Antibody Fv variants against 6,7-dimethyl-8-ribityllumazine synthase

The target was 6,7-dimethyl-8-ribityllumazine synthase from Nitrososphaerota.

Target sequence: MKIAIVVAEFNQKITSRMYDVALETAKKLNLDVIHTSNVPGIFDMPLVIDKLLQRSDVDAVVTLGAVIKGQTKHDEVIAHSTARNIAKLSVKHQKPVSLGISGPGMQVRQAYARIRPVSENAVNAVFKVHNEIKEIEK

Starting Fv, numbered sequentially along each chain: VH: QVQLVQSGAEVKKPGASVKVSCKASGYTFTAYYYNWMRQAPGQGLEWMGWIQTQNGKTTYADKFQGRVTFTLDTSISTAYMELSRLRSDDTAVYYCARQSIIRRSLDYWGQGTLVTVSS VL: DVVMTQSPLSLPVTLGQPASISCRSSQSVLNGNGDAFVHWYLQKPGQSPQLLIYLDDERFSGVPDRFSGSGSGTDFTLKISRVEAEDVGVYYCMQSSQPPYTFGQGTKLEIK

Computed backbone of the complex, before any changes:
Amino acid sequence: MKIAIVVAEFNQKITSRMYDVALETAKKLNLDVIHTSNVPGIFDMPLVIDKLLQRSDVDAVVTLGAVIKGQTKHDEVIAHSTARNIAKLSVKHQKPVSLGISGPGMQVRQAYARIRPVSENAVNAVFKVHNEIKEIEK
Amino acid sequence: QVQLVQSGAEVKKPGASVKVSCKASGYTFTAYYYNWMRQAPGQGLEWMGWIQTQNGKTTYADKFQGRVTFTLDTSISTAYMELSRLRSDDTAVYYCARQSIIRRSLDYWGQGTLVTVSS
Amino acid sequence: DVVMTQSPLSLPVTLGQPASISCRSSQSVLNGNGDAFVHWYLQKPGQSPQLLIYLDDERFSGVPDRFSGSGSGTDFTLKISRVEAEDVGVYYCMQSSQPPYTFGQGTKLEIK
Repeated sequence: MKIAIVVAEFNQKITSRMYDVALETAKKLNLDVIHTSNVPGIFDMPLVIDKLLQRSDVDAVVTLGAVIKGQTKHDEVIAHSTARNIAKLSVKHQKPVSLGISGPGMQVRQAYARIRPVSENAVNAVFKVHNEIKEIEK
Repeated sequence: QVQLVQSGAEVKKPGASVKVSCKASGYTFTAYYYNWMRQAPGQGLEWMGWIQTQNGKTTYADKFQGRVTFTLDTSISTAYMELSRLRSDDTAVYYCARQSIIRRSLDYWGQGTLVTVSS
Repeated sequence: DVVMTQSPLSLPVTLGQPASISCRSSQSVLNGNGDAFVHWYLQKPGQSPQLLIYLDDERFSGVPDRFSGSGSGTDFTLKISRVEAEDVGVYYCMQSSQPPYTFGQGTKLEIK
């Protein structure tokens, strides 16, 4: 299973640690990380995800981001809009895209505490969904 | 365990070429970029350039442009640096390091390869 | 090119005392989000460099908490709260905001 990872540069000290955990988890599951994209913020993810999902050698995309309360005017709107667009892209391309985006509405301390569980779950999710799709298509 | 193991020391004559290998283990090779640095005896660190594993794209410091080539063999998790038209002032320890794509830091370094250029 | 200037270049320190190393960039090393692409390395005698601090103030895995980084604008500082014998070596700052990546000249820390 070959995956791409899309990482938000916004809150880079948090998201770079999320990326480390995602790589650890991918290695444990024997997944190939063939591409990493770094984008300015989570709002910038959908176009990059669409391009990655068009590649025949990409089976799934993992997203990694952190939305901390009060950093932007529209934290909740941006988070909900991105999640909706990600779900639409997953169905459009018939490939898993996981939501490894923590928040919205969290404090900085919560963002650090959520690094490992959010990142691990995002990688596990594309693995499990990919296998479930294969079972459905049998 | 993350490890970068470089090829052994080399002695070259002026005008020759040298190719140094850097074999990675303990992590996903393609999840990082690879940088090359050198350190002349008693001197500081000098960046030579990088290669991106995702696309093979290289960037060389101007000083080395036209003399250095970086390559990868992803099947054996190995990065290579070749420096041509060697001069005595190319005598240095050459290091590879993996670059975090996200942080742009050089997280782990190879043990270094001494290249001596003398007539 | 971005020039990284370290001070001091030689730093004799009494064991157990604090140490401070300065690094100044000739131009901005920030991204559009205000993160500084400045990293600190230690090269112990006879060894290759090892990462201590990344992104100005983040400790790398396994680095003791007596090491800390800070920065403002183009000025960056590495601090050691209590110098130990194993801290001897040459310290380098590096910028990776833009190619060519550049190192400071190095600061040789010694126990006096």

All structures and effects on binding described here were computed predictions, not measurements.

1. Heavy A31G/I102V with light N33D came out level with the starting design, which remained the template. Heavy G31 kept the backbone hydrogen bond to target Y19 but lost alanine's contact with L23. Heavy V102 still lay against target V7, S16 and Y19, holding Q12 only by its backbone hydrogen bond. Light D33 added a hydrogen bond to the target N11 backbone, possibly offsetting the lost packing.

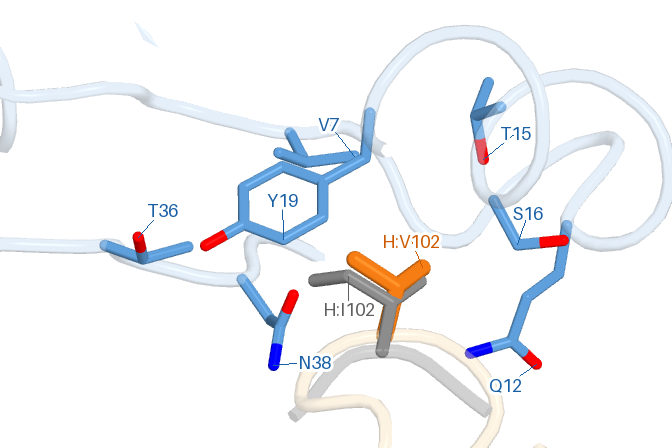
Heavy I102V, old side chain gray and new orange, with target residues including V7, Q12, S16 and Y19 in blue. These views use one predicted model apiece and draw its polar contacts as dashes; the text follows the consensus of the predictions, so the two can differ.

2. Heavy T28I/A31G came out ahead in the prediction and became the template. In CDR-H1, heavy T28 had only grazed target V33, whereas isoleucine nestled against L23, A26, K27 and V33. Heavy G31 again gave up target L23, and heavy Y32 gained a hydrogen bond to target D20. Covering a largely aliphatic patch with isoleucine seemed the likeliest benefit, though neither change was tested alone.

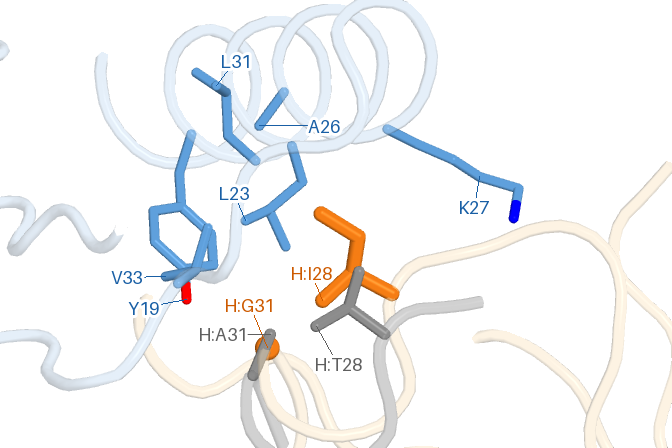
Heavy T28I/A31G beside target Y19, L23, A26, K27 and V33.

3. Heavy Y27G with light Y54W was expected to hurt and was dropped. Light Y54, a framework residue, had hydrogen-bonded to target R17; tryptophan, lacking the hydroxyl, simply rested on K13 and R17. Heavy G27 turned a glancing contact with target K27 into a backbone hydrogen bond, but heavy I28 lost target A26 and heavy T30 lost its bond to the target V33 backbone. Glycine may have loosened CDR-H1.

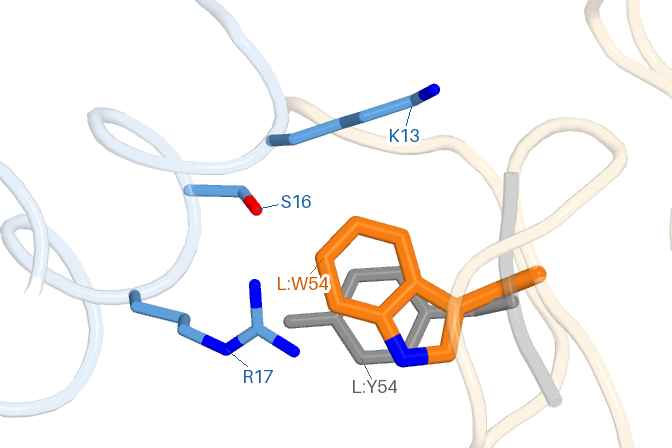
Light Y54W with target K13, S16 and R17.

4. Heavy I28W/I101H fell far behind the template in the prediction. Heavy W28 left target L23, A26 and K27 and lay along L31, D32 and V33, suggesting that the indole was too bulky for isoleucine's site. In CDR-H3, heavy H101 replaced marginal contacts with packing against target T36 and a backbone hydrogen bond to N38, while heavy Y32 lost its bond to target D20.

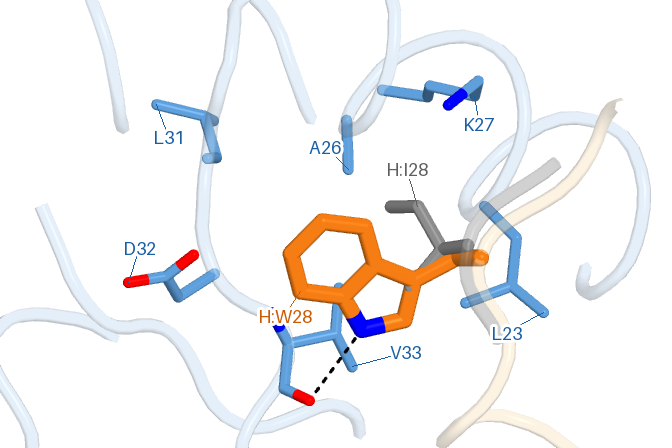
Heavy I28W among target L23, A26, K27, L31, D32 and V33.

5. Heavy Y32N with light L55H was expected to hurt considerably. Heavy Y32 had set its ring against target L23 and hydrogen-bonded to D20, but the shorter asparagine made no lasting contact. In CDR-L2, light H55 kept target Q12 and lost leucine's contact with K13. Both changes removed nonpolar contact, so either could have been responsible.

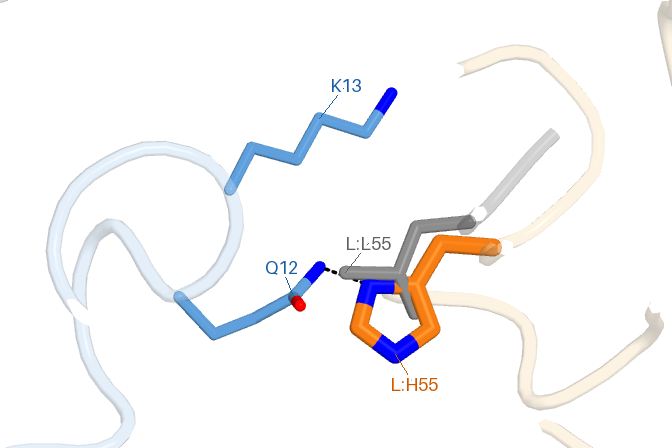
Light L55H next to target Q12 and K13.

6. Heavy I28T/I102V with light V29L came out behind in the prediction. Heavy T28 hydrogen-bonded to the target L23 backbone, but only V33 remained of isoleucine's packing partners. Heavy V102 touched the same target residues as before, and light position 29 had no steady contact in either form. The uncovered patch at heavy 28 was the most plausible cause.

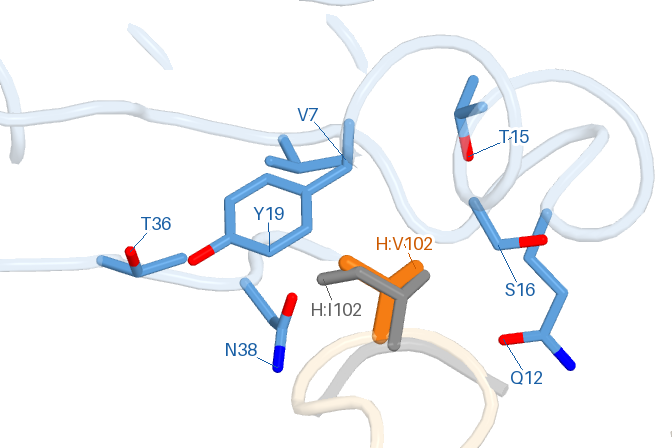
Heavy I102V facing target V7, S16 and Y19.

7. Light D35N/D57L was expected to hurt, and the template stayed. In CDR-L1, light N35 added a hydrogen bond to its existing contact with target Q12. Light L57, however, only brushed target K13, with which aspartate had formed a salt bridge, and light E58 lost target Y112. Losing the charge pair probably outweighed the new bond.

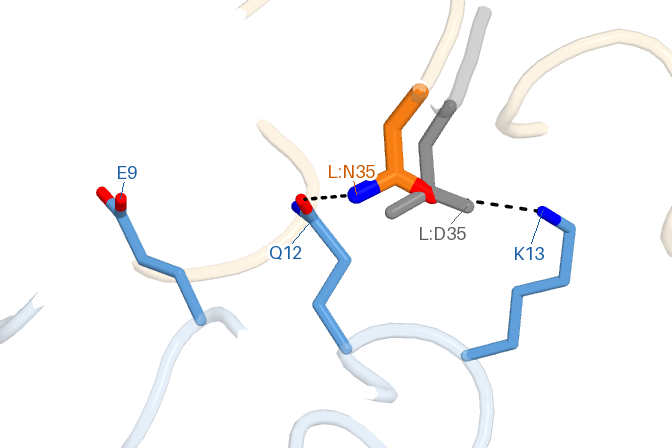
Light D35N near target E9, Q12 and K13.

8. Heavy I101M with light L55F made little predicted difference and was not kept. Methionine reached target T36, where isoleucine had only skimmed Y19 and N38. Light F55 preserved leucine's contacts with target Q12 and K13, although light D35 and F37 no longer pressed against Q12. The gains and losses may have cancelled.

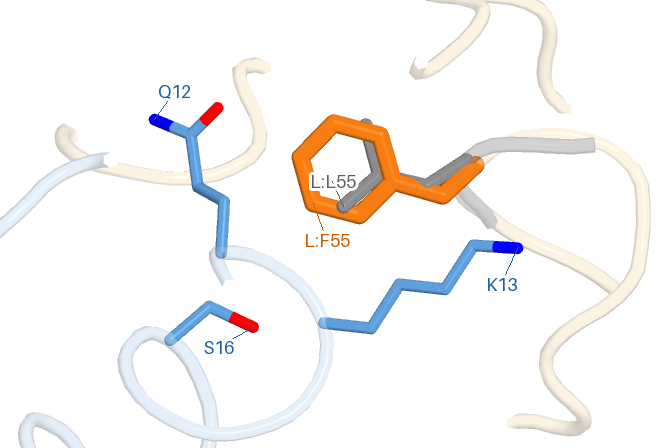
Light L55F with target Q12, K13 and S16.

9. Heavy I28T with light N33D finished behind the template in the prediction. Light D33 met target F10 just as asparagine had. Heavy T28 again exchanged broad nonpolar packing for a hydrogen bond to the target L23 backbone. Together with variant 6, this suggested that a polar bond was poor compensation at this patch.

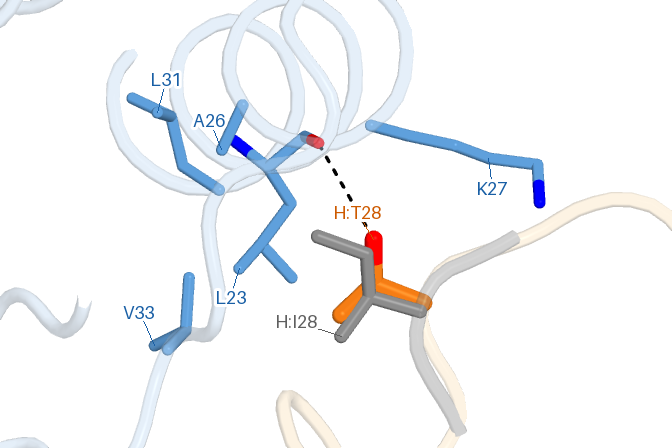
Heavy I28T beside target L23, A26, K27 and V33.

10. Heavy Q54N/R103N with light F37Y was expected to help and became the template. Light Y37 kept its ring on target Q12 and added hydrogen bonds to E9 and Q12, as a hydroxyl allows; light N31 also bonded to target E9. In CDR-H2, heavy N54 retained the bond to the target T36 backbone and picked up H35. Heavy N103 still bonded to target S16 but gave up arginine's salt bridge with D20. The new polar network may have paid for that loss, though no change was isolated.

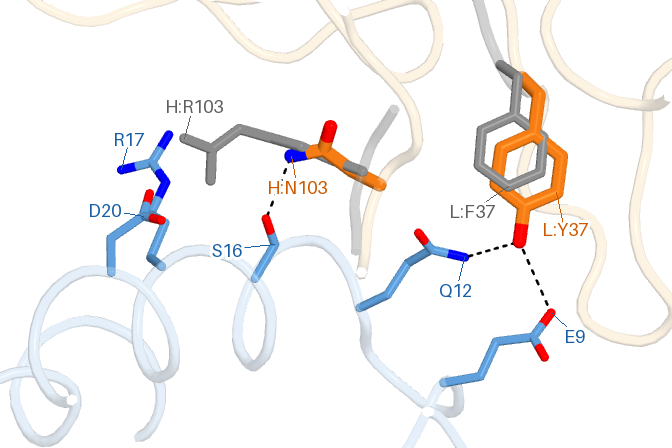
Heavy R103N and light F37Y with target E9, Q12, S16, R17 and D20.

11. Heavy I102V with light N33D came out behind the new template in the prediction. Valine lost target N38 and gained Q12, while light D33 bonded to the target N11 backbone. Elsewhere, hydrogen bonds from heavy Y32 to target D20 and from light N31 to target E9 disappeared. Both changes had been part of the neutral variant 1, so their cost seemed to depend on the surrounding residues.

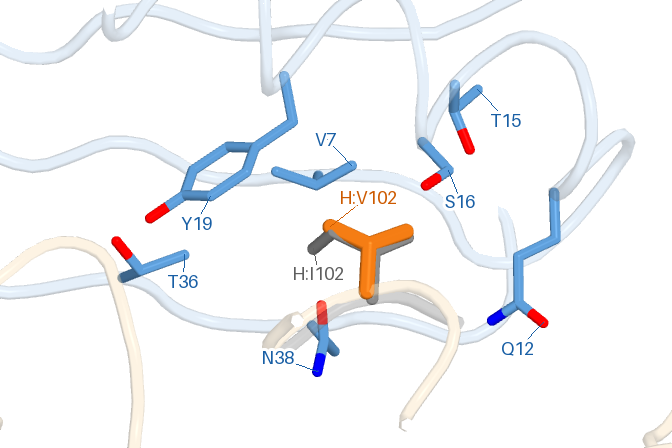
Heavy I102V among target V7, Q12, S16, Y19 and N38.

12. Heavy N103Q with light D57Q was expected to hurt badly. Heavy Q103 reproduced asparagine's contacts with target S16. Light Q57, polar but uncharged, lost the salt bridge to target K13, and light E58 paired with that lysine instead. Heavy Y32 also lost its bond to target D20. As in variant 7, the result pointed toward a need for negative charge at light 57 itself.

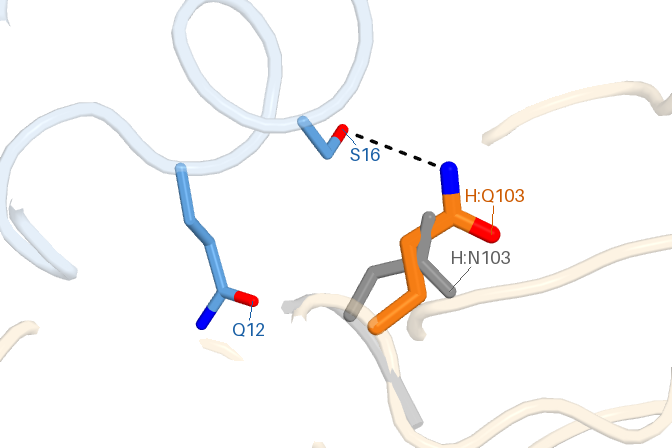
Heavy N103Q next to target Q12 and S16.

13. Heavy S100H with light N33Q moved ahead in the prediction and was carried forward as the template. Heavy S100 had scarcely reached target S16. Histidine, a ring that can donate and accept hydrogen bonds, bonded to target S16 and D20 and leaned on Y19, while heavy Y32 released D20. The longer light Q33 touched target E9 as well as F10. Better filling beside the target helix was a likely benefit, but both changes could have contributed.

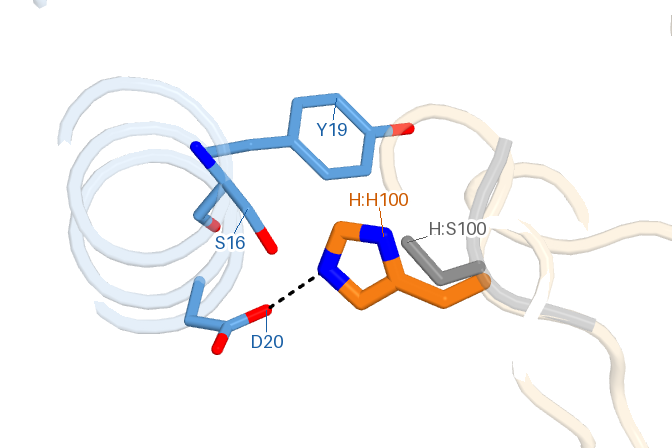
Heavy S100H with target S16, Y19 and D20.

14. Heavy Y27R/G31D with light N31R landed far behind in the prediction. Neither arginine held a steady contact, which cost light 31 its hydrogen bond to target E9. Heavy D31 abandoned glycine's backbone bond to target Y19 for contacts with H35 and T36. Heavy I28 lost target A26 and K27, and heavy T30 lost the target V33 backbone, consistent with a displaced CDR-H1.

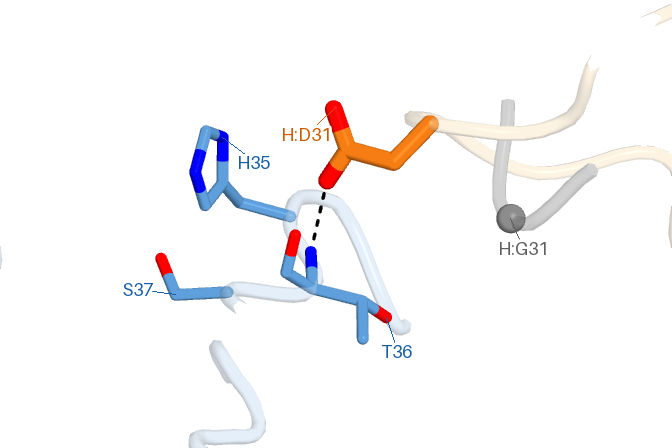
Heavy G31D near target H35, T36 and S37, with the old binder laid onto the new pose.

15. Heavy I28Y/Y32W was expected to hurt and was set aside. Heavy Y28 left target A26 and K27 to lie along D32, V33 and I34, much as tryptophan had shifted in variant 4. Heavy W32 touched target L23 as before, but the hydrogen bonds from heavy T30 and G31 to target V33 and Y19 were lost. The larger rings probably pushed the loop out of position.

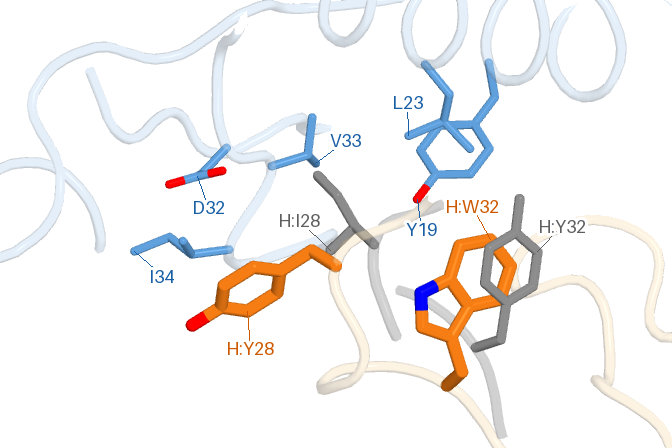
Heavy I28Y/Y32W with target Y19, L23, D32, V33 and I34, the old binder superposed on the new pose.

The best design was variant 13, which carried heavy T28I/A31G/Q54N/S100H/R103N and light N33Q/F37Y. It came out far ahead of the start in the prediction, with a confidently modelled interface.

Final sequence: VH: QVQLVQSGAEVKKPGASVKVSCKASGYIFTGYYYNWMRQAPGQGLEWMGWIQTNNGKTTYADKFQGRVTFTLDTSISTAYMELSRLRSDDTAVYYCARQHIINRSLDYWGQGTLVTVSS VL: DVVMTQSPLSLPVTLGQPASISCRSSQSVLNGQGDAYVHWYLQKPGQSPQLLIYLDDERFSGVPDRFSGSGSGTDFTLKISRVEAEDVGVYYCMQSSQPPYTFGQGTKLEIK

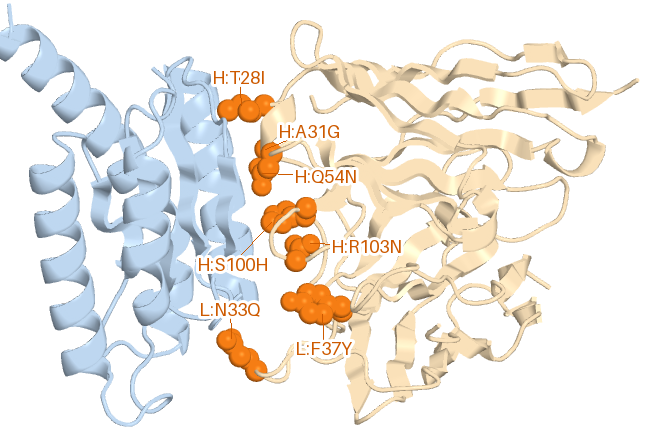
The final complex, target pale blue and binder pale orange, with side chains that differ from the start as orange spheres.

On the heavy chain, the predictions favored isoleucine at 28 against target A26, K27 and V33, in a loop that let heavy T30 bond to the target backbone, heavy G31 bond to target Y19 and heavy Y32 cover target L23. In CDR-H3 they favored histidine at 100 for target S16 and D20, and isoleucine at 102 against target V7 and Y19. Asparagine sufficed at heavy 54 and 103.

On the light chain, they favored neutral hydrogen-bonding side chains, N31 and Y37, toward target E9 and Q12, with light Q33 against target F10. The basic target residues K13 and R17 were best met by acidic light D57 and E58, supported by light Y54 and L55.

The choices to avoid were threonine or a large aromatic at heavy 28, replacement of heavy Y27 or Y32, charged residues at position 31 of either chain, and a neutral residue at light 57. Because every variant combined changes, these preferences remained inferences, best supported at heavy 28 and light 57.